# Shaping an antibody against a nucleotidyltransferase domain

The target is a polymerase beta nucleotidyltransferase domain-containing protein from Candidatus Taylorbacteria: MMNFGLSEENTQTILETIRPYKEIEQAVIFGSRAMGNFKPTSDIDIALKGNISQTVINKIWGFLNDEAPRFPYKVDVLDYNAISNAELRKYIDTYGKVFFDRAKH

The starting binder is an antibody Fv: VH: EVKLVESGGGLVQPGGSRKLSCAASGFTFSDYGMAWVRQAPGKGPEWVAFITRKGVKKYYADTVTGRFTISRENAKNTLYLEMSSLRSEDTAMYYCARSLQPLYSHGIFAYWGQGTSVTVSS VL: DVVMTQTPLSLPVSLGDQASISCRSSQSLLSFIGINYLHWYLQKPGQSPKLLIYKASNRFSGVPDRFSGSGSGTDFTLKISRVEAEDLGVYFCSQSRTRKVTFGGGTKLEIK

Structure prediction before any mutation:
């Protein structure tokens, strides 16, 4: 299983940020880190699945980018169900990797 | 009304030190990331430093790393820039800037102060 | 570093003209989620910069609708549909796609 170029500590930082929000059913990593063609400085792209408010999206985005200690990555977070771009949705469905699933916890 | 007022500028000799302050009012200071941006005469702006809303993360331009320190006192609604080992190329107007929105957004500077001038000359 | 190149360096206009200012970046400012991290500022004579447009096309609060931003990736444009005297000054683009924010060198909008 690929670790998407992230340490265990940084992976846990993402998971611990997401887990408290019960409306998040799954988290999907996509972009270069899911494809395996990332650089150490590559962004982390995350799609969240569930009935998720914009307030929760903003809190996760803000914590991971601005506040999470020892977490150096720029993160883009989006609500999967709010995606209007059909090509982006298809890309996430085809190449995205589920890394958090509330049903398996 | 969002208001940012810089102070602490002035004339300083090369190798000297200076501490800039920015007094903030009209918004919840602890909700916003803050930046220092400088502008040399006749030039475009140059980002200098950024501090997250709780002060957990700090970022610096390569031109100032190791010489400048950004800090904040949220209880006093005040942003600081401590400058040391000053050089002639540090001569500029120094602006305090607030990020666009609460929760995040380094790099989008929605409000700027009037600036305080720092001149490094022998 | 992401280099931001503005053209023209100076743009003489008559009041009421349409004005168009170009900004190009040395690398794409478009994220995978479709956000362009490109912003526009106006610095009027004797004043500090003020935010006009963020994320390529969003007008900041209080900015008149005669200002519009467009473009994606590496090429961006700021348009002023009818220039007023209060619009005169130097326009800067900036990028925040990277943590090291960089600014363009500016475009001076001035009266012929």
């Amino acid at each position: 299983m690929m670790n998407f170029g992230l340490s265990e500590e940084n992976t846990q930082t993402i998971l611990e940020t997401i887990r408290p929000y019960k409306e998040i059913e799954q988290a999907v990593i996509f972009g270069s880190r899911a494809m395996g063609n990332f650089k150490p400085t590559s962004d982390i792209d995350i799609a969240l699945k569930g009935n998720i408010s914009q307030t929760v999206i903003n809190k996760i985005w803000g914590f991971l980018n601005d506040e999470a200690p020892r977490f150096p990555y720029k993160v883009d977070v989006l609500d999967y169900n709010a995606i209007s771009n059909a090509e982006l949705r298809k890309y996430i469905d085809t190449y995205g990797k589920v890394f958090f699933d509330r049903a398996k916890h | 009304e969002v208001k940012l007022v810089e102070s602490g500028g002035g004339l300083v000799q090369p190798g000297g030190s200076r501490k800039l302050s920015c007094a903030a009012s009209g918004f919840t200071f602890s909700d916003y990331g803050m930046a220092w941006v400088r502008q040399a005469p006749g030039k475009g702006p140059e980002w200098v430093a950024f501090i997250t809303r709780k002060g957990v993360k700090k970022y610096y331009a390569d031109t100032v790393t190791g010489r400048f320190t950004i800090s904040r006192e949220n209880a006093k609604n005040t942003l600081y820039l401590e400058m040391s080992s000053l050089r002639s190329e540090d001569t500029a107007m120094y602006y305090c800037a607030r990020s666009l929105q609460p929760l995040y957004s380094h790099g989008i500077f929605a409000y700027w102060g009037q600036g305080t001038s720092v001149t490094v000359s022998s | 570093d992401v280099v931001m190149t503005q053209t023209p360096l100076s743009l003489p206009v008559s009041l009421g003209d349409q004005a168009s200012i170009s900004c190009r970046s040395s690398q794409s400012l478009l994220s995978f989620i479709g956000i362009n991290y490109l912003h526009w500022y106006l610095q009027k004579p004797g004043q500090s910069p003020k935010l006009l447009i963020y994320k390529a096309s969003n007008r900041f609060s209080g900015v008149p609708d005669r200002f519009s931003g467009s473009g994606s990736g590496t090429d961006f444009t700021l348009k002023i549909s009818r220039v007023e005297a209060e619009d005169l000054g130097v326009y800067f683009c900036s990028q925040s796609r990277t943590r090291k924010v960089t600014f363009g060198g500016g475009t001076k909008l001035e009266i012929k």

Numbering runs sequentially along each chain. Binder residues are labelled heavy or light, and all others belong to the target.

The heavy chain meets a helical surface bearing N58, W61 and the acidic pair D66 and E67. The light chain covers a hydrophobic patch around F30, L78 and Y91, along with the charged D43, K74 and D76. All structures and binding effects are computed estimates, untested by experiment. Each variant is made from the best design so far, called the parent.

## Variant 1

Light R99 hydrogen-bonds to the backbone of P72 and Y73, while light K100 makes no lasting contact. Which way, if any, would light R99W and K100P move binding?

Result: Sharply upward, by prediction, and this becomes the parent. Neither new residue holds the target, but heavy R53 gains a salt bridge with D66, heavy L103 packing against W61, and heavy Y104 a hydrogen bond to N58. Heavy K57 loses its bond to N65. The pair may act indirectly by reshaping CDR-L3.

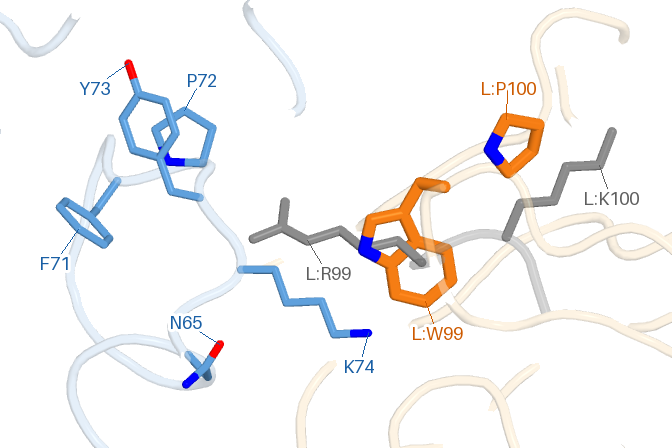
Light R99W and K100P, with old side chains gray, new ones orange, and target residues including P72, Y73 and K74 blue. Each close-up shows one of several predicted models, with close polar atoms joined by dashes; the description keeps to bonds found in a majority of the models.

## Variant 2

Heavy T52 bonds to the D66 backbone, heavy Y59 grazes N65, heavy Y104 contacts N58 and W61, and light I33 rests against F30, D76 and L78. Would heavy T52E, Y59F and Y104N with light I33E compromise the hold?

Result: Likely yes, severely. No reliable bound arrangement emerges. New acids near D66 and D76 may be repelled, though no substitution is tested alone.

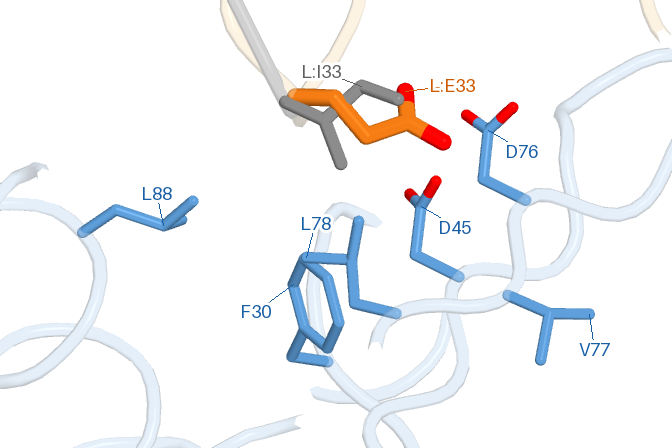
Light I33E overlaid on the parent's pose, near F30, D76 and L78.

## Variant 3

Heavy L103 lies against N58 and W61, and light F32 against F30, G31, S32 and Y91. Which binds more strongly, the parent or heavy L103A with light F32R?

Result: The parent, by a wide predicted margin. The variant's placement is uncertain, plausibly because both chains give up hydrophobic packing.

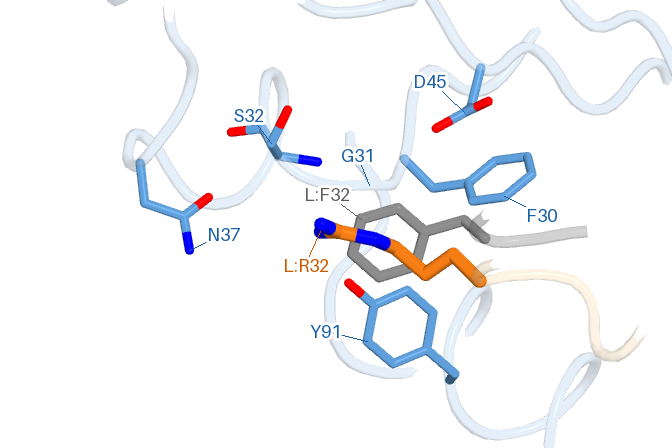
Light F32R near F30, G31 and Y91.

## Variant 4

Light F32 and I33 share F30 and reach Y91 and L78, respectively. In what direction would light F32S and I33V move binding?

Result: Downward, in the model. Valine keeps the isoleucine's partners, while serine trades aromatic packing for a hydrogen bond to D45, probably an inadequate replacement.

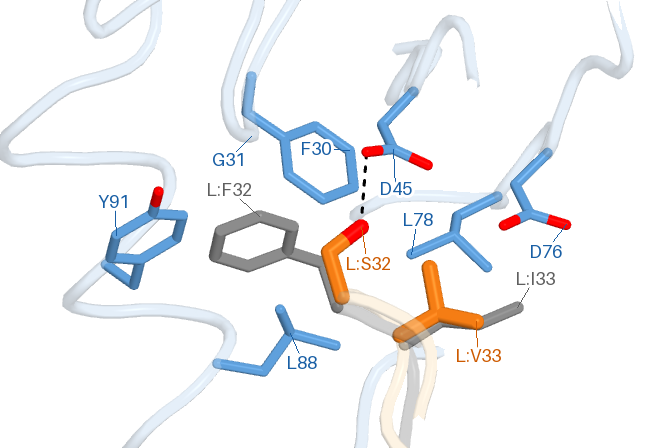
Light F32S and I33V near F30, D45, L78 and Y91.

## Variant 5

Heavy T52 touches D66, heavy L103 and Y104 cover N58 and W61, and light Y37 skims K74 and D76. Would heavy T52S, L103I and Y104F with light Y37F loosen the grip?

Result: Yes, a large loss is predicted, with no dependable binding geometry. Although conservative, these substitutions remove tyrosine hydroxyls and alter shapes, which together may spoil the fit.

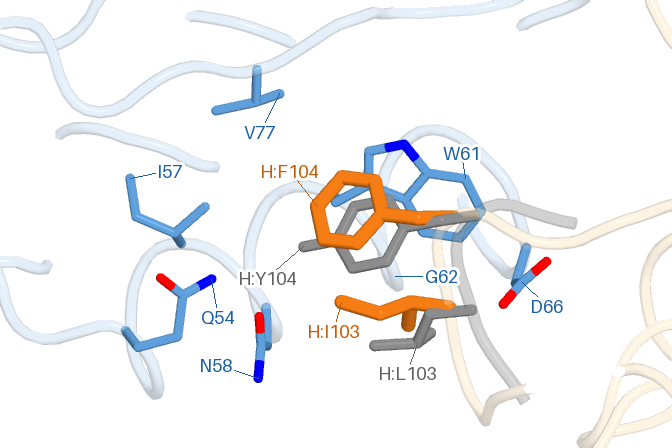
Heavy Y104F and L103I near N58, W61 and G62.

## Variant 6

Heavy Y104 hydrogen-bonds to N58 and touches W61; heavy H106 hydrogen-bonds to D66 and touches W61 and N65. How does heavy Y104R with heavy H106K rank against the parent?

Result: The parent appears far stronger in the model, which cannot place the variant reliably. Disturbed packing around W61 is possible, but the two effects cannot be separated here.

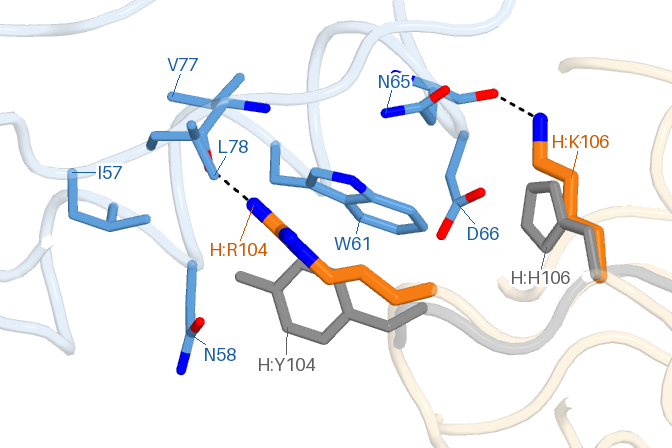
Heavy Y104R and H106K near N58, W61 and D66.

## Variant 7

Neither heavy S99 in CDR-H3 nor light A56 in CDR-L2 consistently touches the target. Where, if anywhere, would heavy S99E and light A56G take binding?

Result: Upward, by prediction, and both are carried forward. Neither new residue makes a lasting contact, so contacts do not explain the gain.

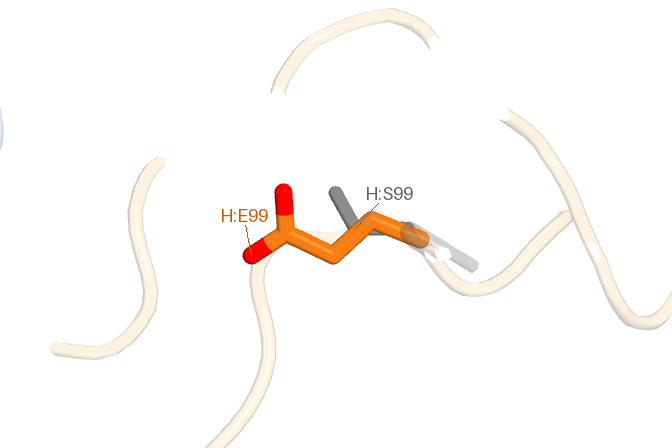
Heavy S99E, with no target residue close enough to draw.

## Variant 8

Heavy H106 touches W61 and hydrogen-bonds to D66, while light F60, W99 and P100 lack stable target contacts. Would heavy H106K with light F60Y, W99N and P100G compromise the hold?

Result: Unlikely; it is expected to tighten, and this becomes the parent. Heavy K106 forms a salt bridge with D66, light N99 bonds to the P72 backbone, and heavy K57 regains the N65 backbone. These polar links may help, though credit belongs to the set. The lysine's presence here points toward heavy Y104R as variant 6's problem, albeit in a different background.

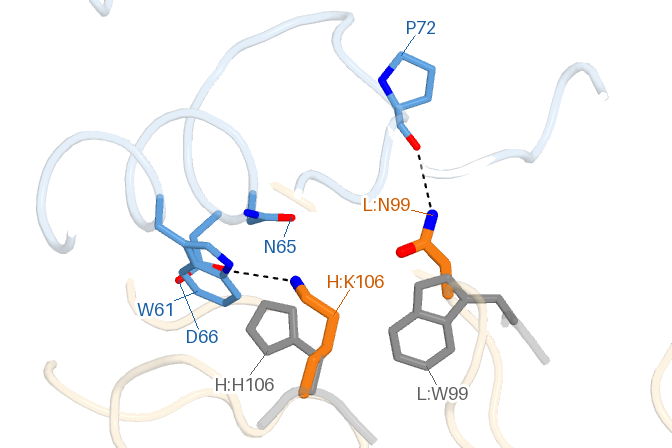
Heavy H106K and light W99N near W61, D66 and P72.

## Variant 9

Heavy Y104 engages N58 and W61, and light Y37 leans on K74. Which way would heavy Y104V and light Y37D shift binding?

Result: Steeply downward, as computed. The aspartate forms a salt bridge with K74, but the valine makes no consistent contact. The new charge pair apparently cannot replace what the rings provide.

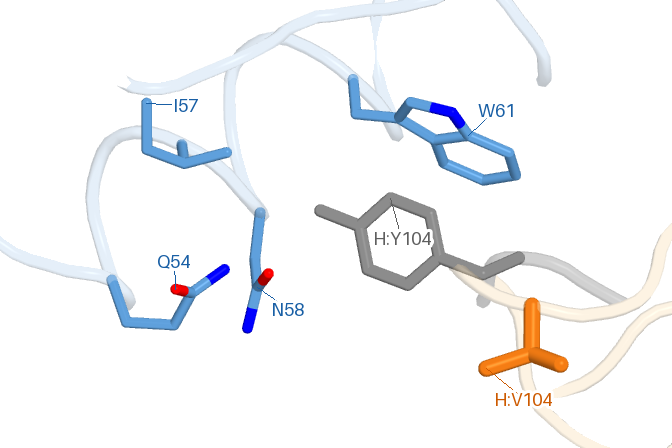
Heavy Y104V near I57, N58 and W61.

## Variant 10

Heavy L103 sits against N58 and W61, and light Y37 against K74. Would heavy L103S and light Y37E weaken the hold?

Result: Yes, greatly, by prediction. Serine retains only W61, and glutamate finds no stable partner. Heavy Y104 also loses N58 while gaining the V77 backbone, and heavy R53 loses E67, suggesting that the disturbance spreads.

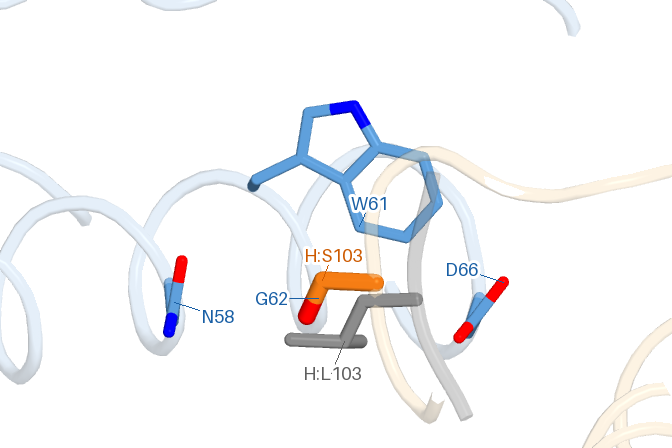
Heavy L103S near N58 and W61.

## Variant 11

Heavy Y104 contacts N58 and W61, while light F32 nestles among F30, G31, L88 and Y91. Which is stronger, heavy Y104A with light F32S, or the parent?

Result: The parent is predicted to bind much more strongly. Alanine keeps only W61, and serine bonds to D45. Both seem too small to cover the surfaces the rings occupy.

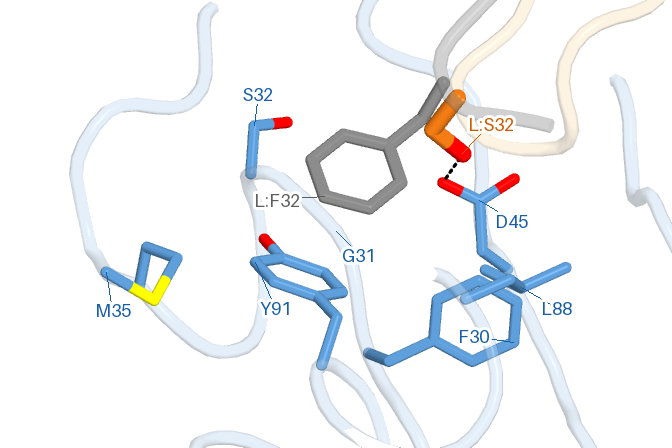
Light F32S near F30, D45, L88 and Y91.

## Variant 12

Heavy Y104 again starts on N58 and W61, and light F32 in the F30 patch. In what direction would heavy Y104V and light F32L move binding?

Result: Far downward, in the model. Valine loses steady contact and leucine reaches only F30. Heavy R53 also lets go of D66, and heavy L103 of W61. Hydrophobicity alone seems insufficient at this pair of positions.

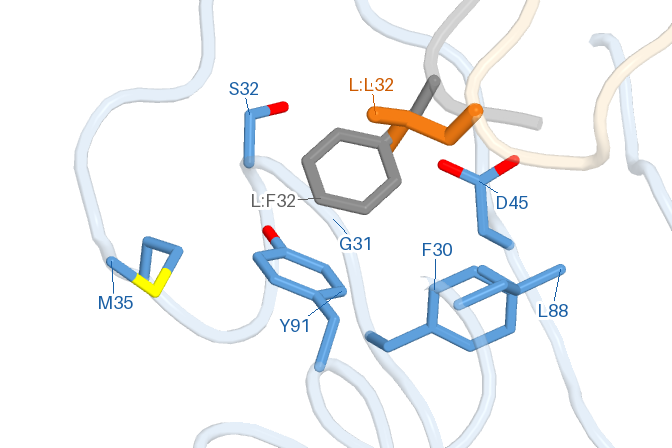
Light F32L near F30, L88 and Y91.

## Variant 13

Light I33 touches F30, D76 and L78. Light R97 forms a salt bridge with D43 and sits near the similarly charged K74. Would light I33T and R97K compromise the grip?

Result: Yes, weaker binding is expected. Threonine keeps only L78; lysine preserves a backbone hydrogen bond to K74 but loses D43. Either loss could contribute.

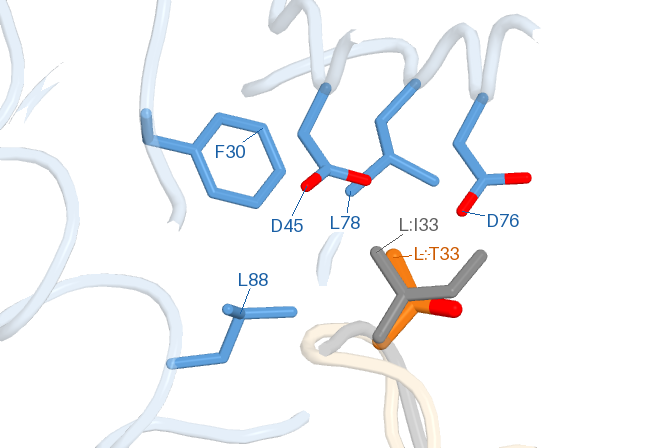
Light I33T near F30, D76 and L78.

## Variant 14

Heavy R53 pairs with D66 and E67, heavy L103 meets N58 and W61, and light F32 and I33 cover the F30 patch. How do heavy R53Q and L103F with light F32R and I33V compare with the parent?

Result: Predicted binding is far weaker, with no trustworthy docking position. Removing a charge from the acidic region and adding one at the hydrophobic patch may both hurt.

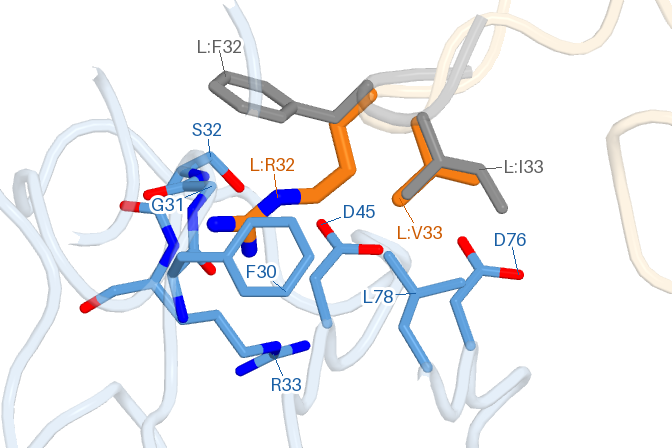
Light F32R and I33V overlaid on the parent's pose, near F30, G31 and L78.

## Variant 15

Heavy K57 hydrogen-bonds to the backbone of L64, N65, A68 and F71, and heavy Y104 to N58. Which way would heavy K57H and Y104Q move binding?

Result: Strongly downward, by prediction. Histidine bonds only to A68, and glutamine merely touches W61. Lysine's long reach and charged tip probably suit the backbone carbonyls at this helix end.

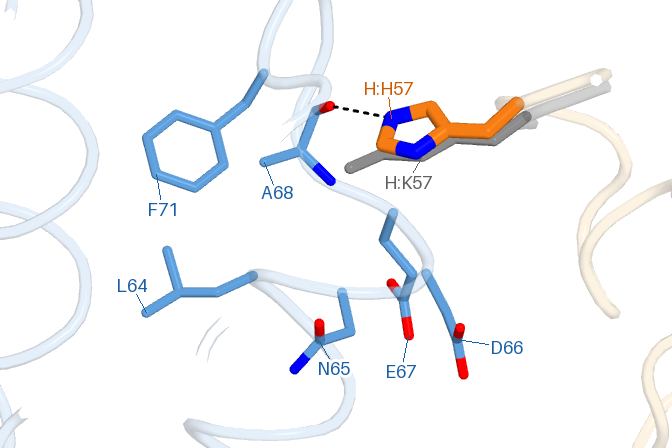
Heavy K57H near L64, N65, A68 and F71.

## Variant 16

Heavy K57 holds that same backbone stretch, and light I33 fits against F30, D76 and L78. Would heavy K57Y and light I33F undermine binding?

Result: Yes, badly, according to the model, which leaves the complex unresolved. Tyrosine lacks lysine's charged tip, and phenylalanine may crowd its site.

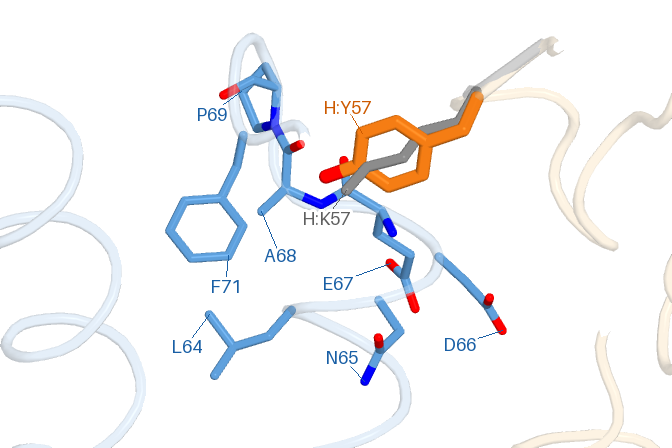
Heavy K57Y overlaid on the parent's pose, near L64, A68 and F71.

## Variant 17

Heavy T52 bonds to D66, heavy R53 pairs with D66 and E67, light I33 meets F30, D76 and L78, and light N99 bonds to P72. How do heavy T52M and R53L with light I33Y and N99L rank against the parent?

Result: The parent is predicted to be far stronger. The variant has no convincing placement, perhaps because polar links disappear while bulk increases near L78.

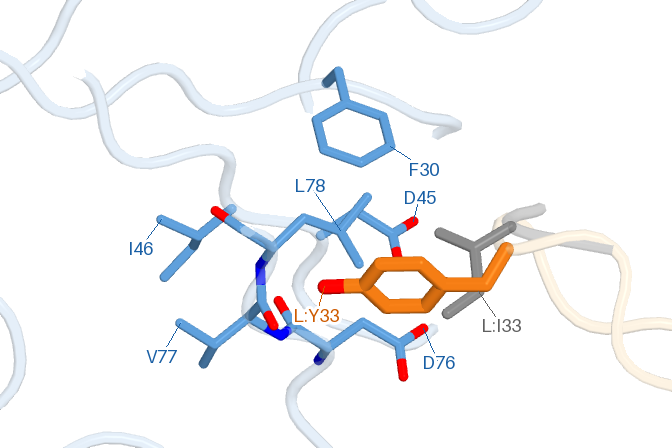
Light I33Y overlaid on the parent's pose, near F30, D76 and L78.

## What the target wants

Variant 8 is the best design, with a confidently modelled interface and much stronger predicted binding than the start. It carries heavy S99E and H106K and light A56G, F60Y, R99N and K100G.

Its sequence: VH: EVKLVESGGGLVQPGGSRKLSCAASGFTFSDYGMAWVRQAPGKGPEWVAFITRKGVKKYYADTVTGRFTISRENAKNTLYLEMSSLRSEDTAMYYCARELQPLYSKGIFAYWGQGTSVTVSS VL: DVVMTQTPLSLPVSLGDQASISCRSSQSLLSFIGINYLHWYLQKPGQSPKLLIYKGSNRYSGVPDRFSGSGSGTDFTLKISRVEAEDLGVYFCSQSRTNGVTFGGGTKLEIK

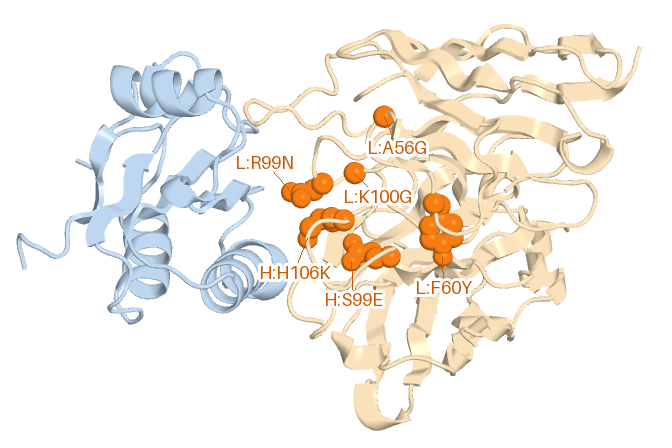
The final complex, with the target pale blue, the binder pale orange and side chains that differ from the start as orange spheres.

The predictions favor positive side chains at heavy 53, 54 and 106 facing D66 and E67, and lysine at heavy 57 for the nearby backbone. They favor heavy L103 and Y104 over N58 and W61, an aromatic light F32 beside an aliphatic light I33 in the F30 patch, and light Y37 and R97 toward K74 and D43. Gains can also come from positions without direct contact.

Because substitutions come in groups, these individual preferences remain inferences. The predictions argue against shrinking the contacting rings, putting charge into the hydrophobic patch, or trading broad packing for an isolated hydrogen bond or salt bridge.